Reading a Predicted Interface: Nineteen Residues of Evidence Are Not Needed, One Contact at a Time Will Do(Please disregard the line above; the document starts below.)

Designing a Minibinder Against an ArsR-Type Domain

The target is an HTH arsR-type domain-containing protein from Nocardiaceae, and the binder is a minibinder of 63 residues. Everything here, structures and outcomes alike, is computed; nothing has been measured.

Target sequence: MTTATERIGRAITAGGPDVTGKSPLAYSGGVSEGTDPGEVFRALADPTRRVILDELAERDGQTLFELCGRLTMRHQLSSTRQAISQHLDVLSGAGLVRTSREGRYKFHYLNREPLRNLTDRWLKE
Starting binder sequence: QNRERYREAYEYAESKMRRTPDTAESRRKKRDVRRLLRDFFEDEEDDESDAESAIRFIREVFQ

Computed backbone of the complex, before any changes:
């Protein structure tokens, strides 16, 4: 039963739940996206991780080298390659960063959806 | 190990920096680029993409 888990819903899931289920809209799969609001808050608590998100919001699709370079030059942050990589892992676990491999490059992208889901609870319009 | 992979990026960076006139801003960029390359060299990862990424980044920084 090993891989069944993989789809733990953390990554992607939306359509899977069964469109036919007529699941009540309030039931919503947004929660099933595997984005725990507490995990998002914990990911945002670190100032370096917030700066990483700022950089991706300004320029999406950056490799680890590019992120480290822009953090150094624009933000005077001396975090090591290893530290930034660990931050990206945390951000990915919270659903705030997605990665895509194109050829030999691994690009990191900002995923705003968990932030929207988080604030929609209080900023409903 | 990763030294060989980053040697090409380092040589590209030095050539590009040599052709970039010195200003206060460009001197900061050159120092930062050299520091960045050293950091990636110390972490001997196997990923060739780091050297390719470095070349792309350096090209943009000094274009």
């Amino acid at each position: 039963m090993t891989t069944a888990t993989e789809r733990i819903g953390r990554a992607i899931t939306a359509g899977g739940p069964d469109v036919t289920g007529k699941s009540p809209l309030a039931y919503s799969g947004g929660v099933s996206e595997g984005t725990d609001p507490g995990e998002v808050f914990r990911a945002l608590a670190d100032p370096t991780r917030r700066v990483i998100l700022d950089e991706l919001a300004e320029r999406d699709g950056q490799t680890l080298f590019e992120l480290c370079g822009r953090l150094t030059m624009r933000h005077q942050l001396s975090s090591t390659r290893q530290a930034i990589s660990q931050h990206l892992d945390v951000l990915s676990g919270a659903g705030l960063v997605r990665t895509s491999r194109e050829g030999r490059y691994k690009f990191h992208y900002l995923n705003r959806e968990p932030l929207r889901n988080l604030t929609d609870r209080w900023l409903k319009e | 190990q990763n030294r060989e992979r980053y040697r090409e990026a380092y040589e590209y960076a030095e050539s590009k920096m040599r052709r970039t006139p010195d200003t206060a801003e460009s001197r900061r960029k050159k120092r930062d680029v050299r520091r960045l390359l050293r950091d990636f060299f110390e972490d001997e990862e196997d990923d060739e993409s780091d050297a390719e990424s470095a070349i792309r980044f350096i090209r943009e920084v000094f274009q």

ArsR-type domains are typically DNA-binding. The modelled site combines two kinds of surface. Target helices offer a largely apolar patch around Phe65, Cys68, Gly69 and Met73, while arginines 59, 70, 81, 101 and 104 supply positive charge around it. In the starting design, binder helix 2 places Leu36, Leu37 and Phe40 against Phe65, and helix 3 adds Ala54 and Phe57. Acidic binder residues, among them Asp43, Glu48 and Glu52, pair with the arginines.

Each trial makes its replacements in the baseline, the best design so far. A trial predicted to bind better becomes the new baseline; otherwise the baseline stays.

1. What happens in trial 1 when the starting design takes two replacements, valine 33 to phenylalanine in helix 2 and alanine 54 to glycine in helix 3? Together they are predicted to impair binding badly, and the baseline stays. Val33 makes only slight contact with target Met73, while Ala54 rests against target Phe65. The model no longer places the variant reliably, so its new contacts cannot be read. One replacement adds bulk and the other removes it, and the trial cannot say which does the harm.

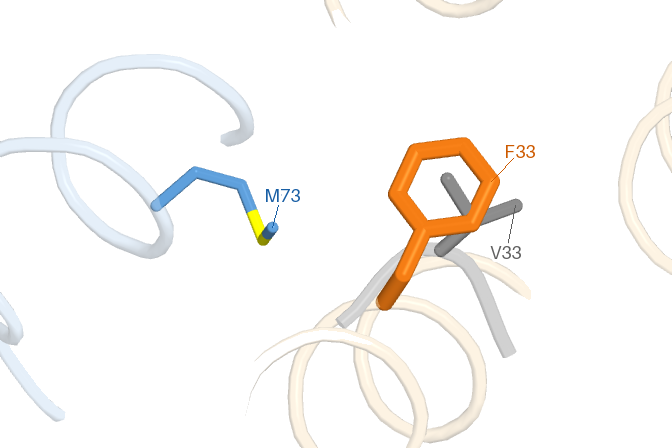
Valine 33 to phenylalanine, with target Met73; the old side chain is gray, the new one orange and the target blue. Only one of the repeated predictions is pictured each time, with dashes for its possible hydrogen bonds; only those that persist from model to model count as bonds in the text.

2. Can the turn before helix 3 be changed, with glutamate 48 to proline in the loop and aspartate 50 to glutamate at the start of the helix? The pair is predicted to improve binding, and this variant becomes the baseline. Pro48 gives up a salt bridge with target Arg104. Glu50, however, now lies against target Leu64 and hydrogen-bonds to the backbone of Phe65, where Asp50 had only a slight contact. Elsewhere, binder Arg35 gains a hydrogen bond to target Thr72. The longer acidic side chain probably helps by reaching further, though the two replacements are not separated.

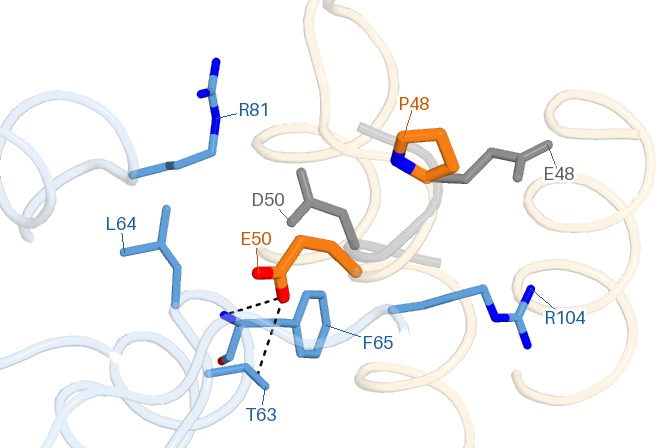
Aspartate 50 to glutamate and glutamate 48 to proline, with target Thr63, Leu64, Phe65, Arg81 and Arg104.

3. How does helix 3 respond to glutamate 52 to arginine together with serine 53 to glycine? This trial is predicted to impair binding, so the baseline is kept. Glu52 loses its salt bridge with target Arg104, although Arg52 still rests against Tyr105. Gly53 loses the serine's hydrogen bond to target Thr63. A likely reason is charge: an arginine now stands where an acid faced an arginine.

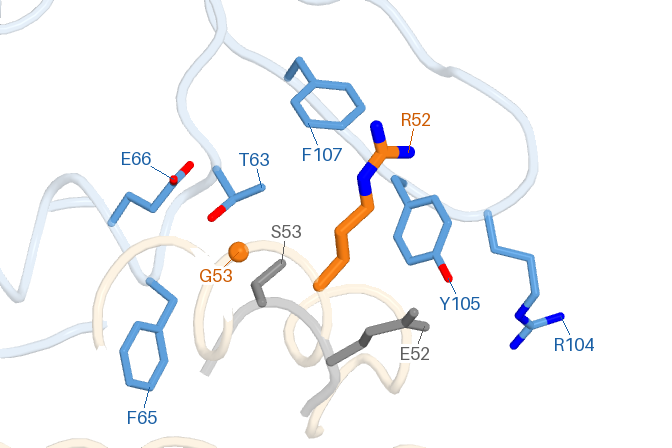
Glutamate 52 to arginine and serine 53 to glycine, with target Thr63, Phe65, Glu66, Arg104, Tyr105 and Phe107.

4. Do two conservative replacements, aspartate 32 to glutamate in helix 2 and serine 53 to threonine in helix 3, suit the site? They are predicted to weaken binding, and the baseline stands. Glu32 keeps its contacts with target Thr72 and Met73 and adds a hydrogen bond to Ser78. Thr53 loses the hydrogen bond to Thr63 and leans on Glu66 instead. The extra methyl group of threonine may fit poorly there, but contacts are also lost at binder residues 49, 52 and 60.

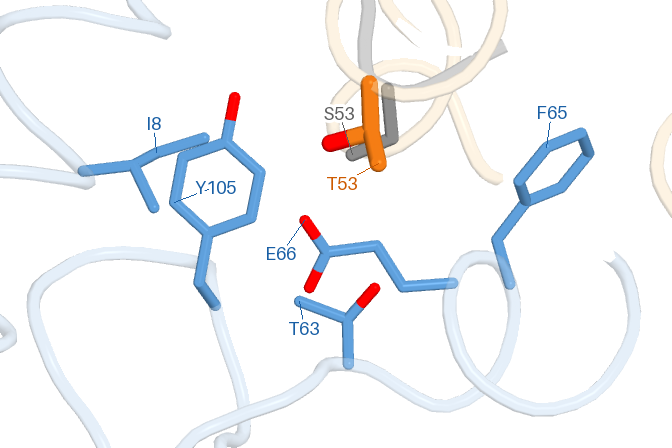
Serine 53 to threonine, the old binder laid onto the new pose, with target Ile8, Thr63, Phe65, Glu66 and Tyr105.

5. What do arginine 5 to lysine in helix 1 and phenylalanine 41 to proline in helix 2 do? Binding is predicted to suffer, and the baseline is unchanged. Arg5 sits near target Arg104, a like charge, and Lys5 has no steady contact. Residue 41 touches nothing steadily before or after. The visible loss is at Arg35, which gives up its hydrogen bond to target Thr72. Proline commonly disrupts helices, so a disturbed helix 2 is a plausible cause, but the direct contacts do not show it.

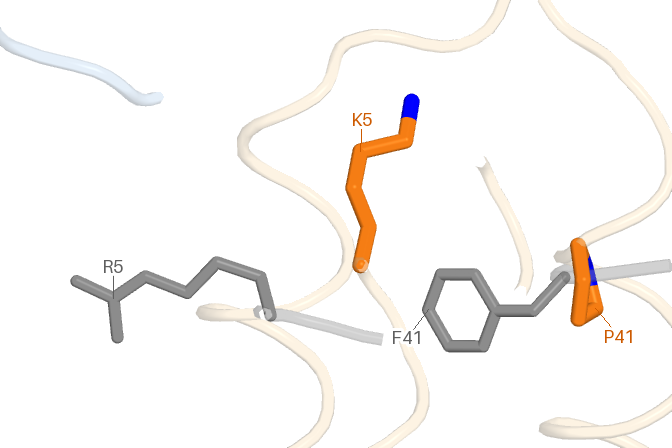
Arginine 5 to lysine and phenylalanine 41 to proline, the old binder laid onto the new pose, with no target residue close enough to be drawn.

6. Can helix 3 accept glutamate 50 to aspartate alongside alanine 54 to leucine? The prediction is a large loss of binding, and the baseline remains. Glu50 had touched target Leu64 and hydrogen-bonded to the backbone of Phe65, while Ala54 had rested against Phe65. The variant has no reliable modelled position, so what replaces these contacts is unknown. A shorter acid and a bulkier apolar residue are both possible culprits.

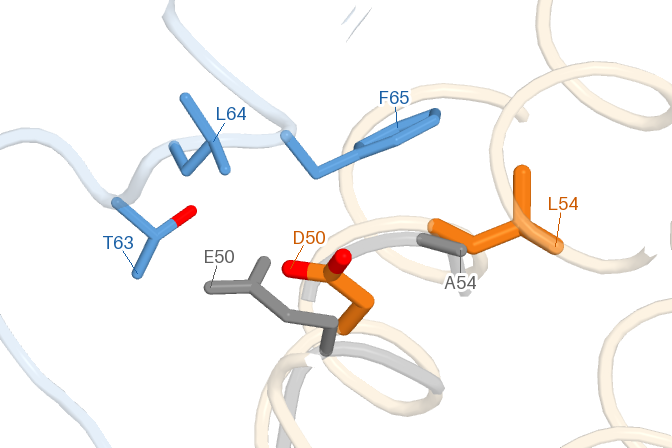
Glutamate 50 to aspartate and alanine 54 to leucine, with target Thr63, Leu64 and Phe65.

7. What if helix 3 carries glutamate 50 to serine and arginine 56 to tryptophan? This variant is predicted to bind less well than the baseline, which stays. Ser50 keeps only a slight contact with target Phe65. Arg56 loses its salt bridge with target Glu66; Trp56 instead lies against target Arg7 and Ile8 and hydrogen-bonds to the backbone of Arg7. Tryptophan's large surface finds new partners, but it carries no charge to answer Glu66, which may matter here.

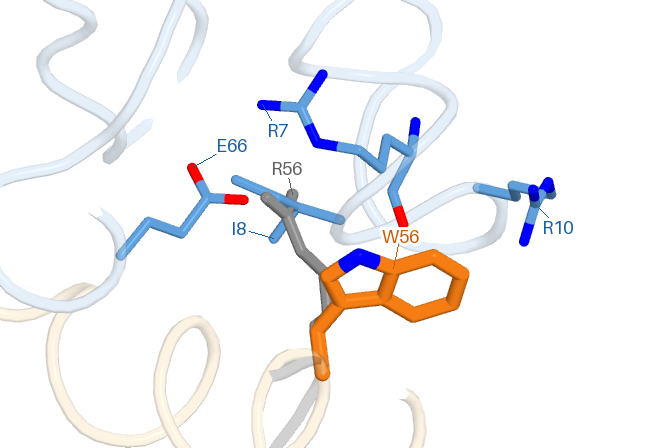
Arginine 56 to tryptophan, the old binder laid onto the new pose, with target Arg7, Ile8, Arg10 and Glu66.

8. How does the baseline take aspartate 47 to alanine in the loop and phenylalanine 57 to tyrosine in helix 3? Binding is predicted to be much impaired, and neither replacement is kept. Ala47 loses a salt bridge with target Arg101. Tyr57 still touches Phe65, Gly69 and Met73, and even gains a hydrogen bond to the backbone of Gly69, but it leaves Arg70. The lost charge pair is one plausible reason; the contacts hardly account for so large a drop.

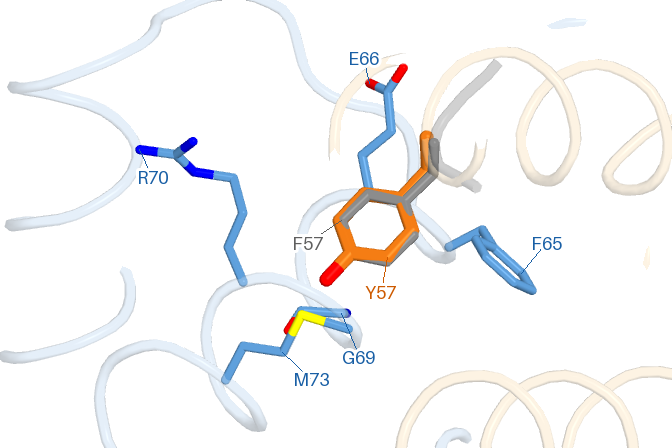
Phenylalanine 57 to tyrosine, with target Phe65, Glu66, Gly69, Arg70 and Met73.

9. Can side chains be trimmed at aspartate 46 to alanine in the loop and serine 49 to glycine at the start of helix 3? The trimmed variant is predicted to improve binding and becomes the new baseline. Asp46 had a salt bridge with target Arg81, and Ser49 a hydrogen bond to the backbone of Arg104; both are gone, leaving slight contacts. On paper these are losses, so the contacts do not explain the gain.

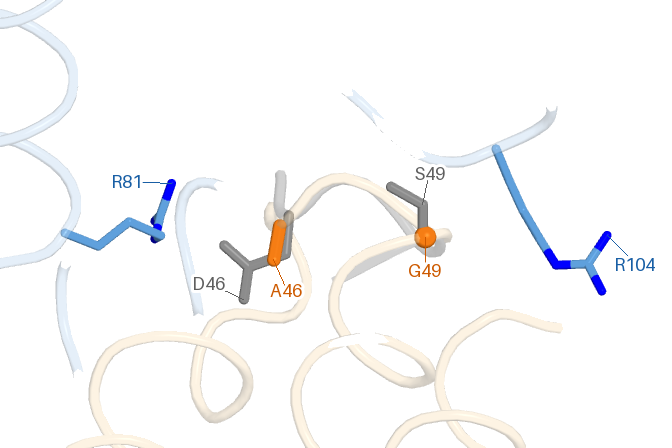
Serine 49 to glycine and aspartate 46 to alanine, the old binder laid onto the new pose, with target Arg81 and Arg104.

10. What follows from aspartate 39 to threonine in helix 2 and alanine 54 to tryptophan in helix 3? The pair is predicted to impair binding severely, and the baseline holds. Asp39 had rested against target Thr80 and Arg81 and hydrogen-bonded to the backbone of Arg81, while Ala54 had touched Phe65. No dependable position is modelled for the variant. Tryptophan is far larger than alanine, so crowding is a reasonable suspicion, but the loss of the acid at 39 cannot be excluded.

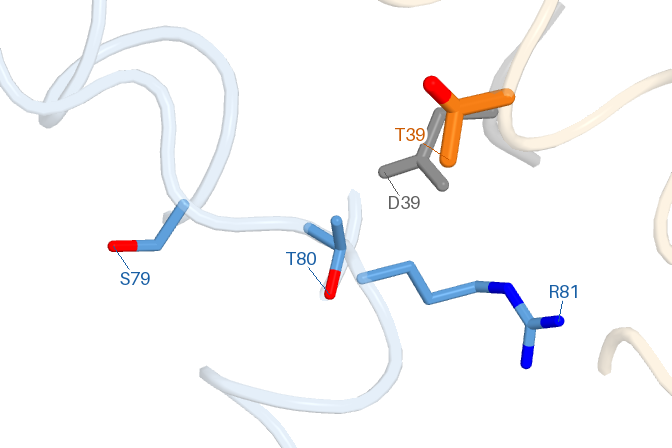
Aspartate 39 to threonine, the variant laid onto the earlier design's pose, with target Ser79, Thr80 and Arg81.

11. Do phenylalanine 40 to tyrosine in helix 2 and phenylalanine 57 to valine in helix 3 work at the apolar patch? They are predicted to cost a great deal of binding, and the baseline is kept. Tyr40 loses target Cys68 but keeps Leu64, Phe65 and Arg81. Val57 loses Arg70 and Met73. Valine is smaller and not aromatic, which probably leaves the patch less well covered; Asp39 also loses its contacts with Thr80 and Arg81.

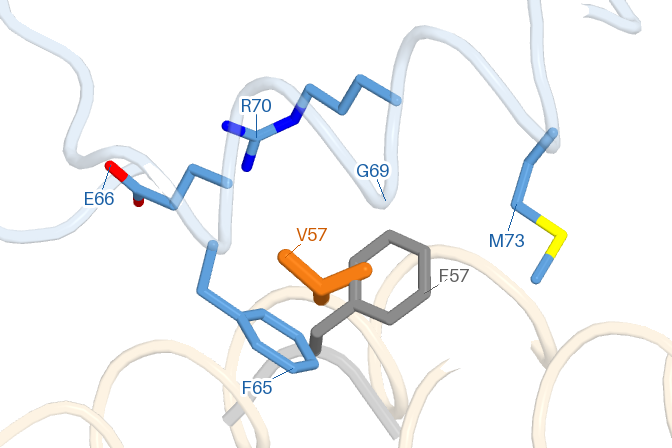
Phenylalanine 57 to valine, with target Phe65, Glu66, Gly69, Arg70 and Met73.

12. What does positive charge do at alanine 46 to lysine in the loop and glutamate 50 to lysine in helix 3? Binding is predicted to fall sharply, leaving the baseline in place. Ala46 had only a slight contact with target Arg81, whereas Glu50 had touched Leu64 and hydrogen-bonded to the backbone of Phe65. The variant's position is too uncertain to read. Added positive charge near an arginine-rich surface is a likely problem, with neither lysine singled out.

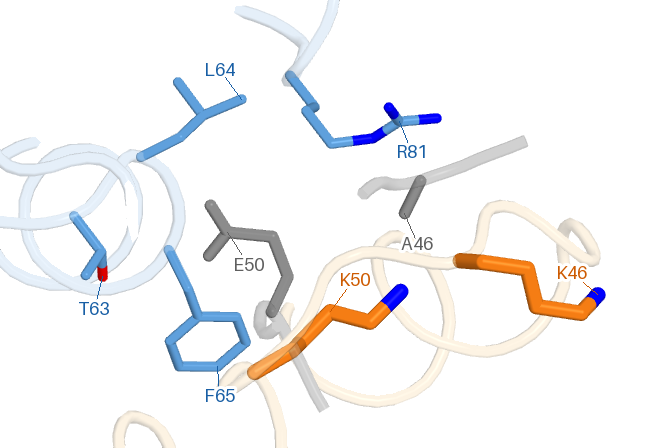
Glutamate 50 to lysine and alanine 46 to lysine, with target Thr63, Leu64, Phe65 and Arg81.

13. How does the design respond to tyrosine 6 to isoleucine in helix 1 and phenylalanine 40 to leucine in helix 2? This variant is predicted to improve binding, and it becomes the baseline. Residue 6 has no steady target contact either way. Leu40 keeps target Phe65 but gives up Leu64, Cys68 and Arg81. Elsewhere, binder Asp47 gains contact with Lys106 and Pro48 with Arg104. Leucine stays apolar at Phe65, but the lost contacts at 40 leave the improvement largely unexplained.

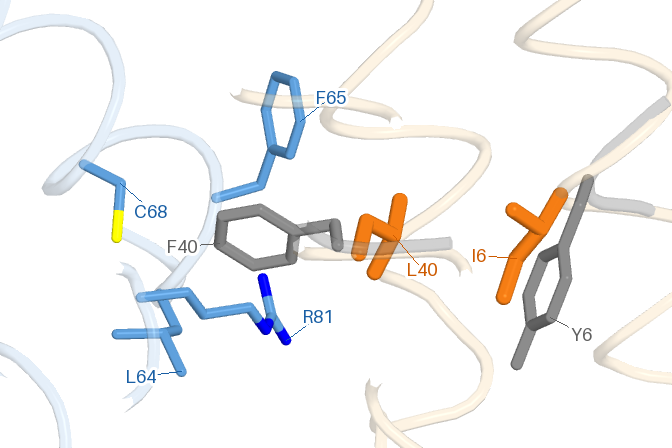
Phenylalanine 40 to leucine and tyrosine 6 to isoleucine, with target Leu64, Phe65, Cys68 and Arg81.

14. Can neighbouring helix 2 positions take leucine 36 to asparagine and leucine 37 to isoleucine? Binding is predicted to be impaired, and the baseline stays. Leu36 covers target Phe65, Cys68 and Gly69; Asn36 keeps only Phe65, adding a hydrogen bond to its backbone. Ile37 still rests against Phe65, as Leu37 did. A polar side chain probably suits this apolar patch less well, though the isoleucine is not tested alone.

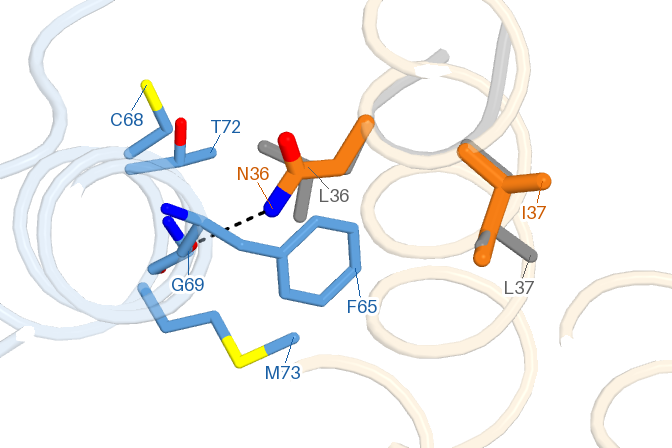
Leucine 36 to asparagine and leucine 37 to isoleucine, with target Phe65, Cys68, Gly69, Thr72 and Met73.

15. What if two charges are removed, with arginine 35 to glutamine in helix 2 and glutamate 50 to glutamine in helix 3? The prediction is much weaker binding, and the baseline is retained. Gln35 loses hydrogen bonds to target Thr72 and to the backbone of Ser79. Gln50 keeps a hydrogen bond to the backbone of Phe65 but loses the one at Leu64 and the salt bridge with Arg81. Glutamine is uncharged, so it cannot replace that salt bridge.

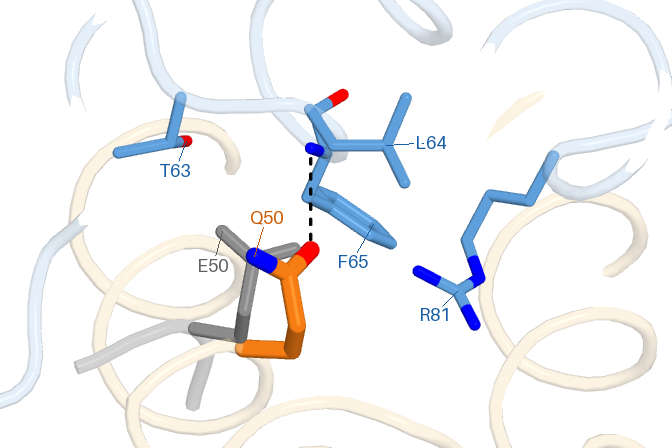
Glutamate 50 to glutamine, with target Thr63, Leu64, Phe65 and Arg81.

16. How does the baseline fare with arginine 35 to glutamate in helix 2 and alanine 54 to leucine in helix 3? It is predicted to lose much of its binding, so neither replacement is carried forward. Arg35 had hydrogen-bonded to target Thr72 and to the backbone of Ser79, and Ala54 had rested against Phe65. The variant is not confidently placed. Reversed charge at 35 and added bulk at 54 may each contribute.

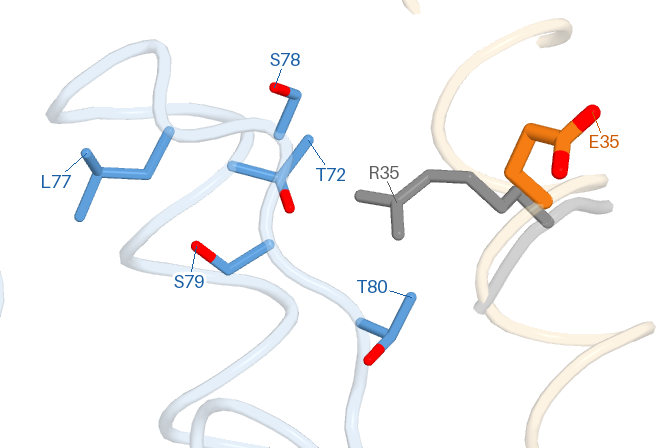
Arginine 35 to glutamate, with target Thr72, Leu77, Ser78, Ser79 and Thr80.

17. Does it matter if proline 48 becomes tyrosine in the loop and glutamate 60 becomes glutamine in helix 3? Predicted binding is about the same, and the baseline stays. Tyr48 still rests against target Arg104, as Pro48 did. Gln60 loses a salt bridge with Arg70, while Glu50 gains contacts with Leu64 and Arg81. These shifts may offset one another.

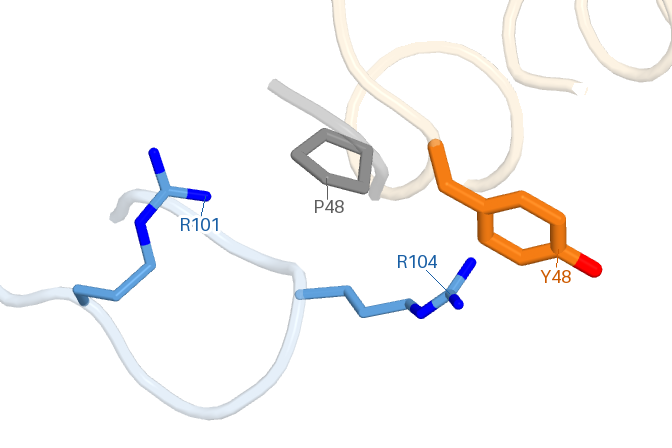
Proline 48 to tyrosine, with target Arg101 and Arg104.

18. Can helix 2 use larger aromatics, with valine 33 to tryptophan and arginine 35 to tyrosine? The variant is predicted to bind less well, and the baseline is unchanged. Trp33 now covers target Phe65, Gly69, Thr72 and Met73, where Val33 had only a slight contact. Tyr35 touches Ser79 and Thr80 but loses Arg35's hydrogen bonds to Thr72 and the Ser79 backbone. The added surface evidently does not make up for what is lost, perhaps including those polar contacts.

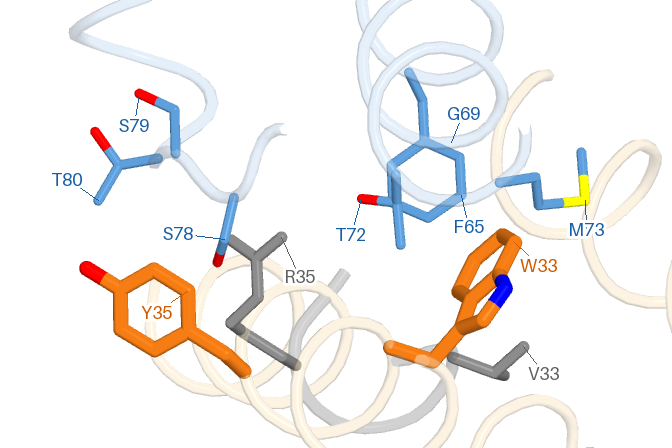
Arginine 35 to tyrosine and valine 33 to tryptophan, with target Phe65, Gly69, Thr72, Met73, Ser78, Ser79 and Thr80.

19. What do leucine 36 to arginine in helix 2 and phenylalanine 57 to tyrosine in helix 3 do together? They are predicted to impair binding, and the baseline stands. Arg36 keeps target Phe65 and Cys68 but leaves Gly69. It hydrogen-bonds to Thr72 and the Ser79 backbone, just as Arg35 loses those same bonds, so little is gained. Tyr57 hydrogen-bonds to the backbone of Gly69 but leaves Met73. Polar groups at an apolar patch are a plausible weakness.

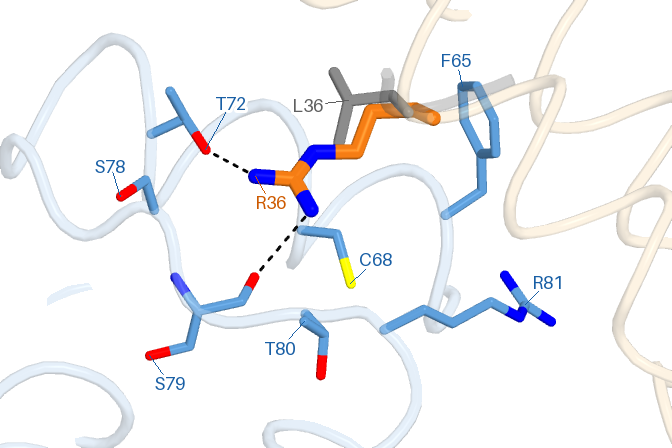
Leucine 36 to arginine, with target Phe65, Cys68, Thr72, Ser78, Ser79, Thr80 and Arg81.

The best design overall is the variant from trial 13, predicted to bind far better than the starting design. It carries six replacements: tyrosine 6 to isoleucine, phenylalanine 40 to leucine, aspartate 46 to alanine, glutamate 48 to proline, serine 49 to glycine and aspartate 50 to glutamate.

Final binder sequence: QNRERIREAYEYAESKMRRTPDTAESRRKKRDVRRLLRDLFEDEEADPGEAESAIRFIREVFQ

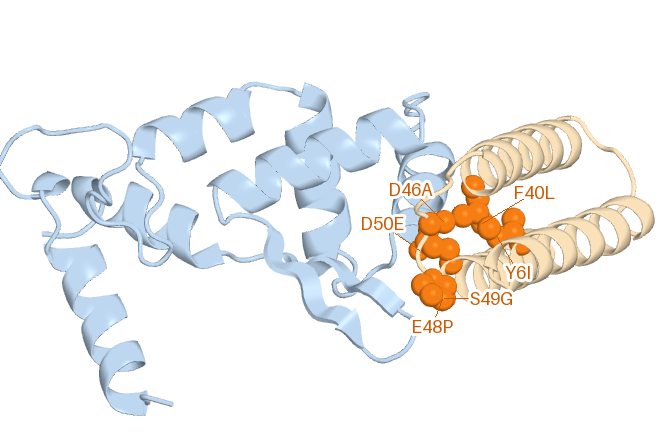
The whole final complex, target pale blue and binder pale orange, with the side chains that differ from the start as orange spheres.

What does this target want from a binder? The predictions favor apolar side chains over the patch around target Phe65: leucine at 36 and 37, and phenylalanine at 57, where tyrosine and valine both appear in weaker variants. Position 40 accepts leucine in a better variant. Alanine at 54 looks like a close fit, since glycine, leucine and tryptophan all accompany large predicted losses, though never alone.

Around the patch, the predictions favor acids facing the target's arginines. Glutamate at 50 stands out: aspartate, serine, lysine and glutamine all appear in weaker variants, again always with a second replacement. Glutamate at 52 and aspartate at 39, 43 and 47 also serve arginines. Arginine suits 35, near Thr72 and Ser79, and 56, near Glu66, while serine suits 53, beside Thr63.

Not every contact matters equally. Alanine at 46 and glycine at 49 come with a predicted gain despite lost contacts, and position 48 tolerates proline or tyrosine. What the predictions advise against is positive charge at 46, 50 or 52, polar replacements at 36, and extra bulk at 33 or 54. Because every trial changes two positions, each of these lessons remains an inference to test one replacement at a time.